Q: The target is a putative pre-16S rRNA nuclease from bacteria, possibly just one domain of it, and the binder is an 89-residue minibinder.

Target sequence: MRFIGIDYGASKIGLASSETKIAEPLTVLRGNRLFERTVDLIKKYSPEMVVVGISENESGKQSREFARRLSKTTGIKTVLEDETLSTYEAQNLARLQNIGRRRRSKLEDAFAATIVLQSYLDKNV

Starting design: SISVDDALIIGTVMNTLFVLAIRVAKRDGIKSDNVKELKEYAAILLRQIKELEKAKDPKEKERLKEELLKSIDEGFAVYLKVKEEIKNN

In silico complex, binder last:
Amino acid sequence: MRFIGIDYGASKIGLASSETKIAEPLTVLRGNRLFERTVDLIKKYSPEMVVVGISENESGKQSREFARRLSKTTGIKTVLEDETLSTYEAQNLARLQNIGRRRRSKLEDAFAATIVLQSYLDKNV
Amino acid sequence: SISVDDALIIGTVMNTLFVLAIRVAKRDGIKSDNVKELKEYAAILLRQIKELEKAKDPKEKERLKEELLKSIDEGFAVYLKVKEEIKNN
């Protein structure tokens, strides 16, 4: 039972995975051809479902379109999950983002995708 | 060796993974000694992260970093046991 979680951004895409009921960071994609590279990764992992985080703001429209393209291109069921963070999650995300800017680490960028995937798993698996 | 910033990154990610696993275990009614121990490590990691972030003295930073890394290793071993319990539930 394999899931992929995605935190979509125009310049980077954070990814998380789950083989159990627990989500973990997978990787971050940056640079060119983000959609095609995401498709390649998803085909390699062959998940049963992809979970794409959305916000209520304008960036949510881009995430919805990304999810639609992804589902059409891969044939894998794609669902949307609200990215609303608890205070605890928001504090840890902010901590990781601050350190990541200094350290150029990839882990913080996959963190949001992990939270999104876990939120879906908590409700549906 | 692992830098202070890298230790903080690893610790923050691990603290979050522990909390997420505890949440799943609670939802699924798993009340093992491993879950109790993981709660303790989640609290330990958060405290140690905050202490390391505030430290200014290089010798104290190094000591706090090593304490955090040790707690991460120990907590991660417990985390793996909790993951197995969730899988088998």
């Amino acid at each position: 039972m394999r899931f992929i979680g995605i935190d979509y951004g125009a310049s980077k895409i954070g990814l998380a995975s789950s083989e159990t009921k627990i989500a973990e960071p997978l990787t971050v994609l940056r640079g060119n051809r983000l959609f095609e590279r995401t498709v390649d990764l998803i085909k390699k992992y062959s998940p049963e479902m992809v979970v794409v985080g959305i916000s209520e703001n304008e960036s949510g429209k881009q995430s919805r379109e990304f999810a639609r393209r992804l589902s059409k291109t891969t044939g894998i069921k794609t669902v949307l999950e609200d990215e609303t963070l608890s205070t605890y999650e928001a504090q840890n995300l902010a901590r990781l983002q601050n350190i990541g800017r200094r350290r150029r680490s990839k882990l913080e960028d996959a963190f949001a995708a992990t939270i999104v995937l876990q939120s879906y798993l908590d409700k549906n698996v | 060796s692992i830098s202070v910033d890298d230790a903080l990154i690893i610790g923050t990610v691990m603290n979050t993974l522990f909390v997420l696993a505890i949440r799943v275990a609670k939802r699924d009614g798993i009340k093992s000694d491993n879950v109790k121990e993981l709660k303790e490590y989640a609290a330990i990691l958060l405290r140690q992260i905050k202490e390391l972030e505030k430290a200014k003295d290089p010798k104290e930073k190094e000591r706090l970093k090593e304490e955090l890394l040790k707690s991460i290793d120990e907590g991660f071993a417990v985390y793996l046991k909790v993951k197995e319990e969730i899988k088998n539930n």

How does the binder sit?

A: The structures and binding effects described here are a model's predictions, not measurements. The binder's first helix makes most of the interface. Its Leu8, Ile9, Thr12, Val13 and Thr16 lie along a largely hydrophobic stretch of the target that includes Leu96, Ile99, Leu107 and Phe111. At one end, binder Asp5 and Asp6 pair with target Arg102 and Arg103. Toward the other, binder Arg23 pairs with target Glu89 and Asp122, and binder Asp28 with target Lys21. The second helix meets target Arg95, and the third reaches target Lys21, Ile22 and Glu24.

Q: Tell me if the substitutions I9N and L46N together compromise predicted binding.

A: Yes, it is compromised, so the start remains the working design. Binder Ile9, in the first helix, rests against target Leu96, Ile99, Arg103 and Leu107, while Leu46, in the second, has no stable contact. The candidate cannot be placed reliably on the target. A polar asparagine plausibly suits that greasy patch poorly, but the substitutions cannot be judged separately.

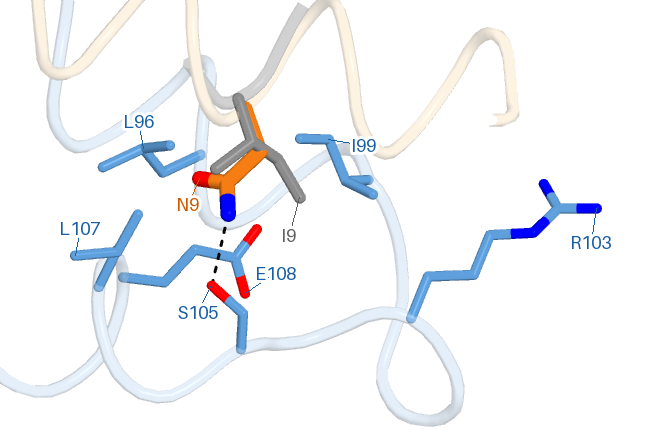
I9N near target Leu96, Ile99, Arg103 and Leu107, with the old side chain gray, the new one orange and target residues blue. Only one of the repeated predictions is pictured each time, with dashes for its possible hydrogen bonds; the text follows the consensus of the predictions, so the two can differ.

Q: Is I9V with N15R predicted to improve on the working design?

A: No, it is a step backward, again with an uncertain pose. Valine shortens binder position 9, and arginine replaces the first-helix Asn15, which hydrogen-bonds to target Tyr88 and Asn92. Lost packing or the bulky new charge could be responsible.

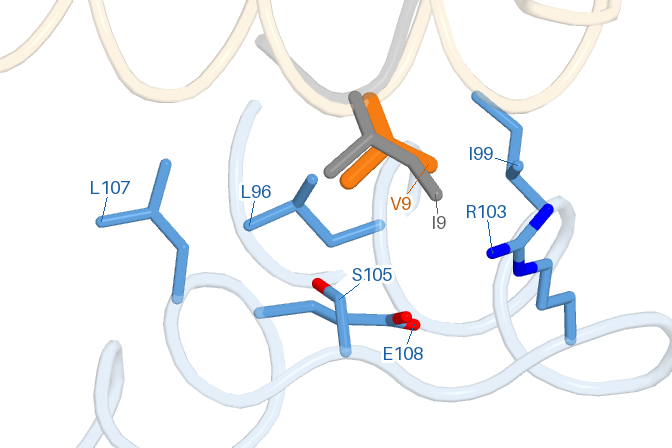
I9V beside target Leu96, Ile99, Arg103 and Leu107.

Q: Is predicted binding lost with L46E?

A: No, it is gained, and this becomes the working design. Where the leucine had no lasting contact, binder Glu46 grazes target Tyr88 and Arg95. A negative charge near that arginine is probably favorable, although no salt bridge forms here and binder Arg23 loses its bridge to target Asp122.

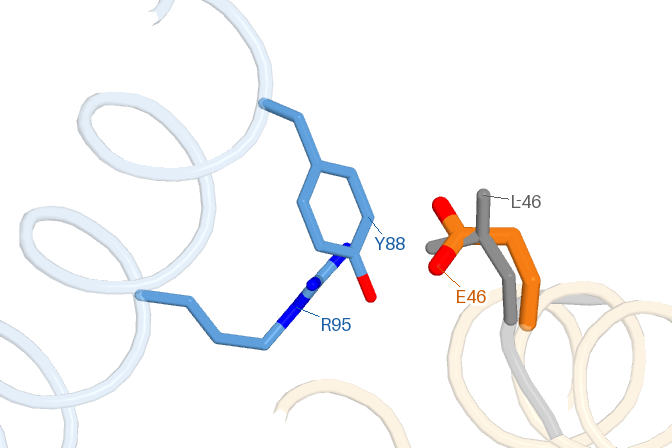
L46E beside target Tyr88 and Arg95.

Q: How does predicted binding shift, if at all, with I49L and Y79L?

A: It shifts sharply downward. Binder Ile49, in the second helix, leans on target Arg95, and Tyr79, in the third, hydrogen-bonds to target Glu24. Leucine cannot make that bond, but with paired substitutions and no dependable pose, the cause stays open.

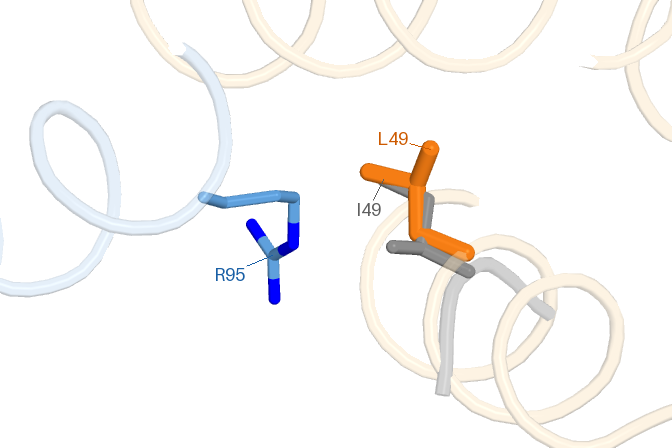
I49L beside target Arg95.

Q: Tell me if T12I with M14L compromises predicted binding.

A: It doesn't; it strengthens it, and both first-helix substitutions are carried forward. Binder Thr12 touched target Asn92, Arg95 and Leu96. Ile12 sits against Asn92 and Leu96, while position 14 has no stable target contact before or after. Binder Glu46 now forms a salt bridge with target Arg95, though binder Asn15 loses its hydrogen bond to target Tyr88. Isoleucine keeps threonine's branched shape and may suit Leu96 better, but neither substitution can take the credit alone.

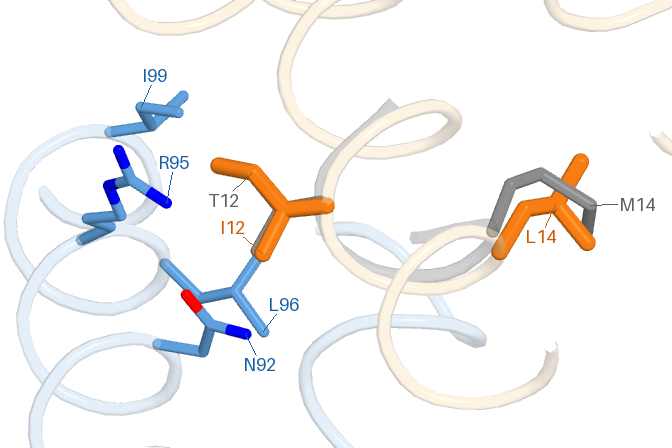
T12I and M14L, with target Asn92, Arg95, Leu96 and Ile99.

Q: Is D6E expected to improve on the working design?

A: No, it is a step backward. Binder Asp6, early in the first helix, forms a salt bridge with target Arg103. Glutamate keeps the bridge and adds packing against the same residue, so the contacts do not explain the decline.

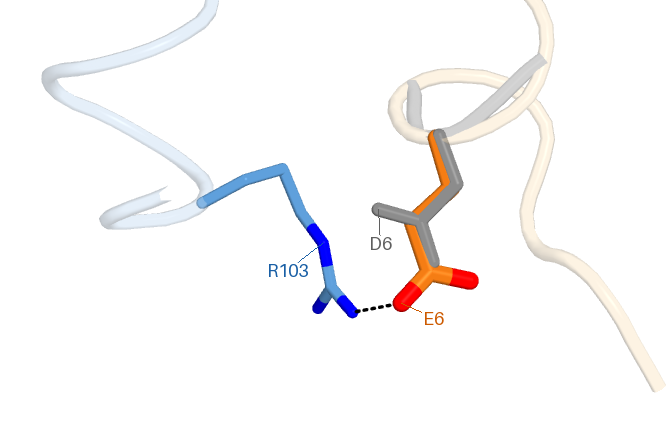
D6E beside target Arg103.

Q: Is predicted binding lost with D28N?

A: Yes, it declines. At the far end of the first helix, binder Asp28 forms a salt bridge with target Lys21. Asparagine still touches and hydrogen-bonds to the lysine, but it is neutral. Binder Arg27 no longer sits close to that like charge, yet the relief apparently fails to make up for the lost ion pair.

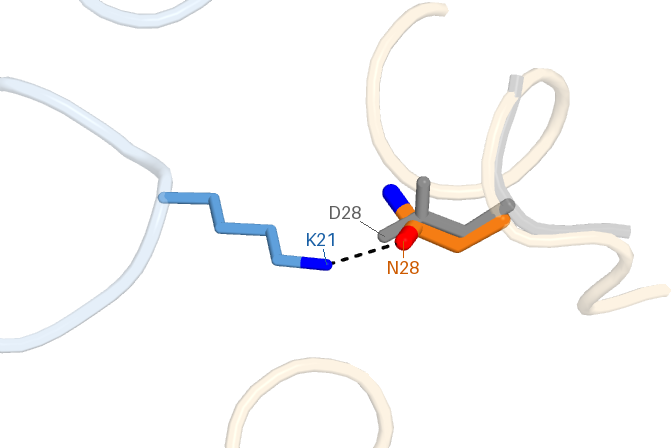
D28N beside target Lys21.

Q: How does predicted binding shift with E46K?

A: It shifts downward. The salt bridge from binder position 46 to target Arg95 disappears, and the lysine finds no stable partner. Binder Asn15 regains its bond to target Tyr88, but losing the complementary charge seems to matter more.

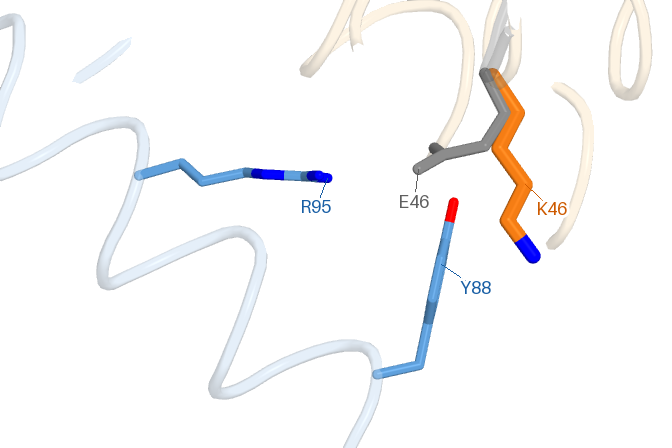
E46K beside target Tyr88 and Arg95.

Q: Tell me if I12M compromises predicted binding.

A: Yes, severely. Binder Ile12 packs against target Asn92 and Leu96, whereas the longer methionine leaves Asn92 and reaches Arg95, Leu96 and Ile99. The bridge from binder Glu46 to target Arg95 breaks, and binder Val19 and Val24 lose touch with target Tyr88 and Ile22, respectively. Hydrophobicity alone appears insufficient, and the extra reach may unsettle the helix's fit.

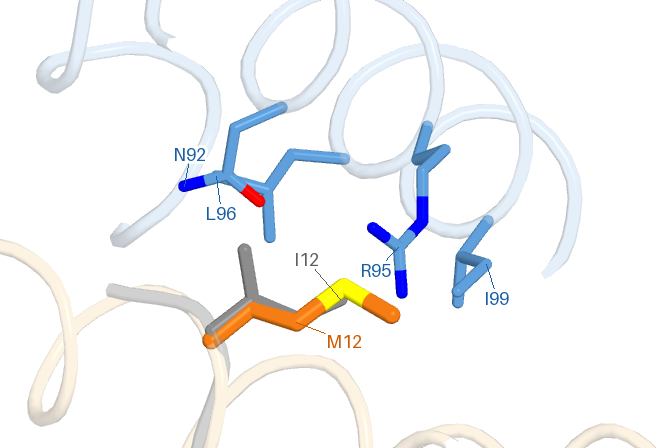
I12M among target Asn92, Arg95, Leu96 and Ile99.

Q: Is I12Q predicted to be an improvement on the working design?

A: No, it is a large step backward, with no trustworthy pose. Glutamine puts a long, polar side chain where isoleucine met target Asn92 and Leu96. Since methionine also fares badly and polar threonine supported a pose, binder position 12 probably favors a compact shape that branches near the backbone.

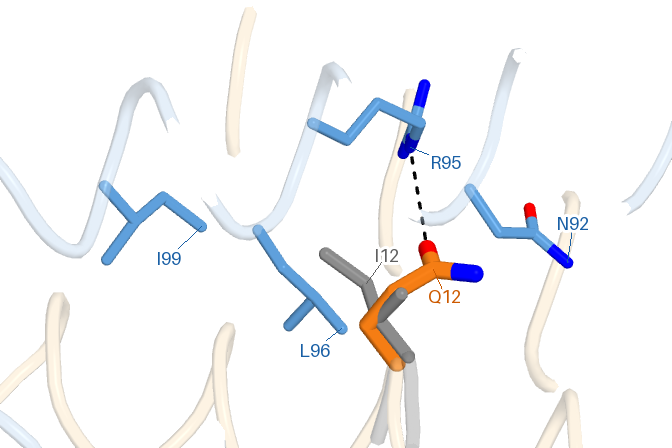
I12Q among target Asn92, Arg95, Leu96 and Ile99.

Q: Is predicted binding lost with E46S?

A: Yes, it declines steeply. Serine is short and uncharged, so the binder's bridge to target Arg95 goes and position 46 makes no lasting contact. Leucine, lysine and serine all trail glutamate, which suggests that the negative charge matters. The contacts do not explain why serine's loss is larger than lysine's.

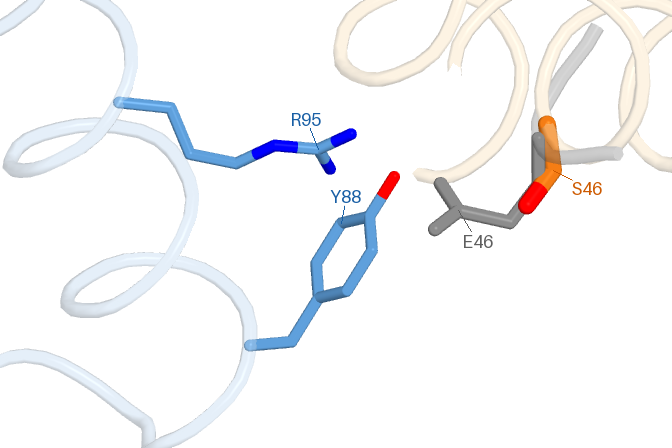
E46S beside target Tyr88 and Arg95.

Q: How does predicted binding shift, if at all, with L8I?

A: It shifts downward. Binder position 8, in the first helix, rests on target Ile99 with either side chain. Farther along, binder Val24 loses contact with target Ile22. The different branching may nudge the helix, though the local contacts give no clear reason.

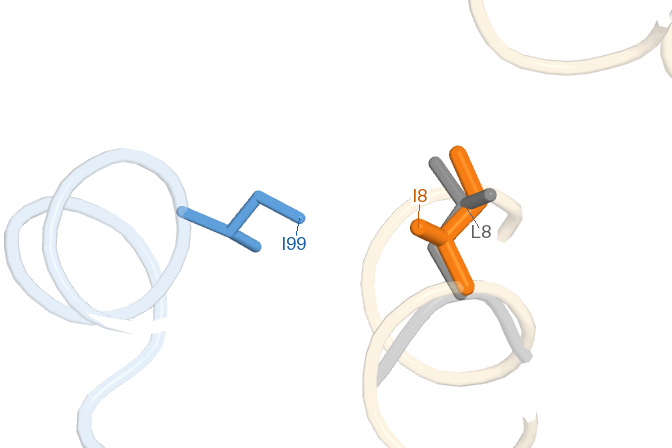
L8I beside target Ile99.

Q: Tell me if L8I combined with R27Q compromises predicted binding.

A: Yes, severely. Binder Ile8 again meets target Ile99. Binder Arg27, late in the first helix, hydrogen-bonds to the backbone of target Asp122 despite lying near the positive target Lys21. Glutamine removes the repulsion but only brushes Asp122. L8I alone costs less, so R27Q seems to add harm, perhaps through the lost backbone bond.

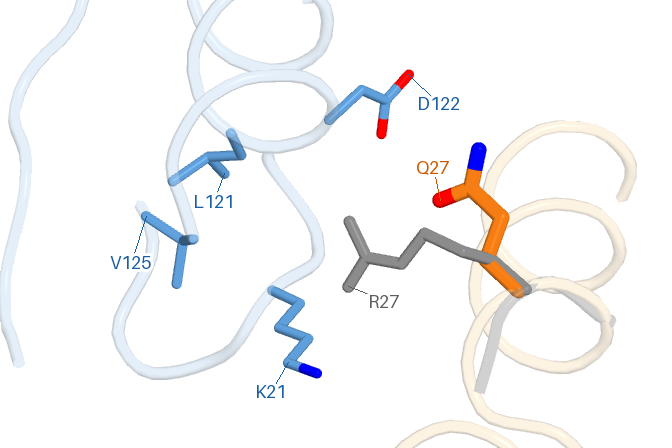
R27Q near target Lys21, Leu121, Asp122 and Val125.

Q: Is L8W expected to improve on the working design?

A: No, it is a large step backward. Tryptophan keeps leucine's contact with target Ile99 and extends to target Arg95. However, binder Val13 trades target Leu96 for Phe111, and binder Val24 leaves target Ile22. The big ring may shift the helix out of its preferred fit.

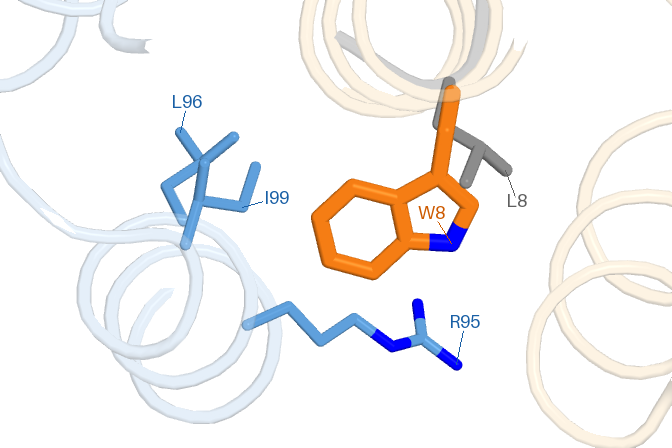
L8W beside target Arg95, Leu96 and Ile99.

Q: Is predicted binding lost with L20F?

A: No, it gains greatly, and this candidate becomes the working design. Binder Leu20, in the first helix, lay against target Gln118. Phenylalanine keeps that contact and also reaches target Ile115, while binder Val13 picks up target Phe111. The ring likely fills hydrophobic space that leucine left open.

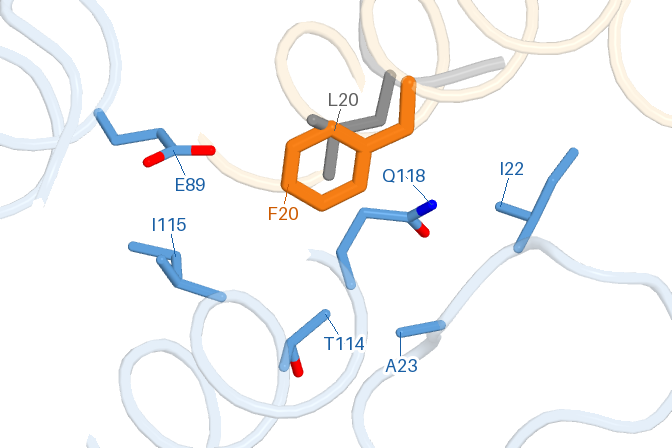
L20F near target Ile22, Thr114, Ile115 and Gln118.

Q: How does predicted binding shift with V13A?

A: It shifts sharply downward. In the middle of the first helix, binder Val13 nestles among target Leu96, Leu107 and Phe111. Alanine still touches Leu107 and Phe111 but falls short of Leu96, probably leaving a gap in the hydrophobic heart of the interface.

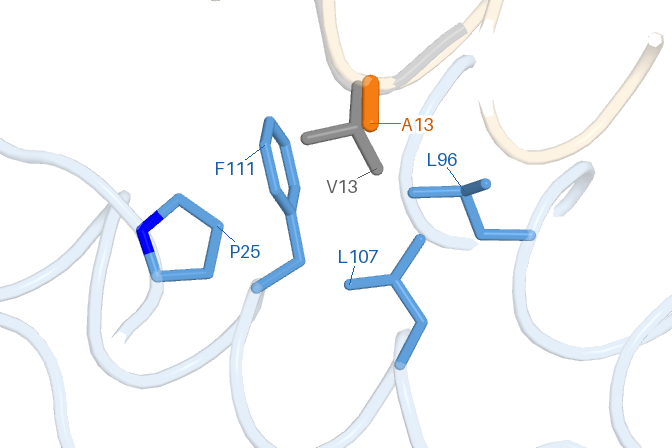
V13A among target Pro25, Leu96, Leu107 and Phe111.

Q: Tell me if L17F compromises predicted binding.

A: Yes, severely. Binder Leu17, in the first helix, lies on the target strand at Glu24 and Pro25, and phenylalanine finds no further partner. Nearby, binder Tyr79 loses its packing on target Ile22, which binder Lys83 now touches. The ring may crowd this spot and displace the third helix.

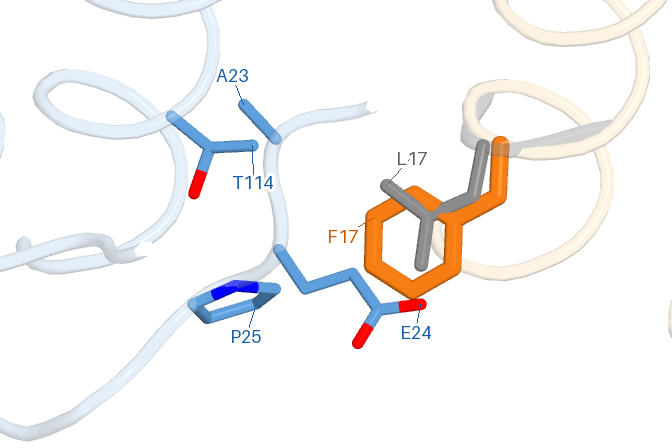
L17F beside target Ala23, Glu24, Pro25 and Thr114.

Q: Is I86K predicted to improve on the working design?

A: No, it is a step backward. Binder Ile86, in the third helix, packs against Ile22 in a target loop. Lysine moves to target Thr20 and brings its charge close to target Lys21. Trading a hydrophobic contact for repulsion is the likely cost.

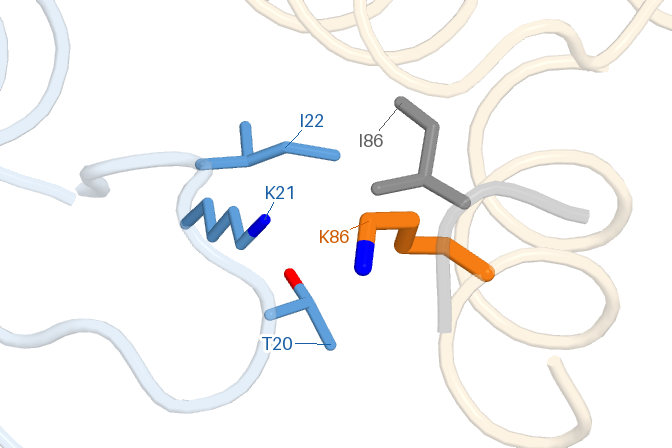
I86K beside target Thr20, Lys21 and Ile22.

Q: Which design is best overall?

A: The one carrying T12I, M14L, L20F and L46E. It is predicted to bind far better than the start, and its interface is modelled with confidence.

Final design: SISVDDALIIGIVLNTLFVFAIRVAKRDGIKSDNVKELKEYAAILERQIKELEKAKDPKEKERLKEELLKSIDEGFAVYLKVKEEIKNN

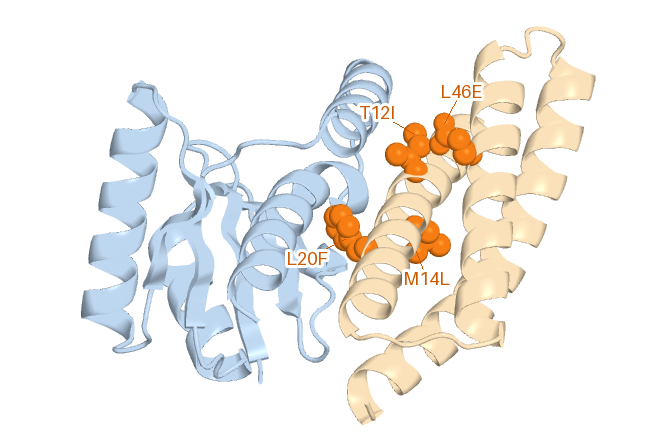
The whole final complex, with the target pale blue, the binder pale orange and the side chains that differ from the start as orange spheres.

Q: What does this target want from a binder?

A: The predictions favor a helix with closely fitted hydrophobic side chains. That means leucine at binder position 8 against target Ile99, a compact branched residue at 12 against target Leu96, and valine at 13 among target Leu96, Leu107 and Phe111. They also favor leucine at 17 on the target strand, phenylalanine at 20 reaching target Ile115, and, from the third helix, isoleucine at 86 on target Ile22. Binder Ile9 and Tyr79 look worth keeping, though each was changed only alongside another residue.

Around that core, they favor acidic binder residues facing the target's positive charges: Asp6 for Arg103, Asp28 for Lys21 and Glu46 for Arg95. Binder Arg27 also appears preferable to glutamine. They disfavor extra bulk at binder positions 8 and 17, long flexible chains at 12, a smaller residue at 13, losing the negative charge at 28 or 46, and adding a lysine at 86 beside target Lys21.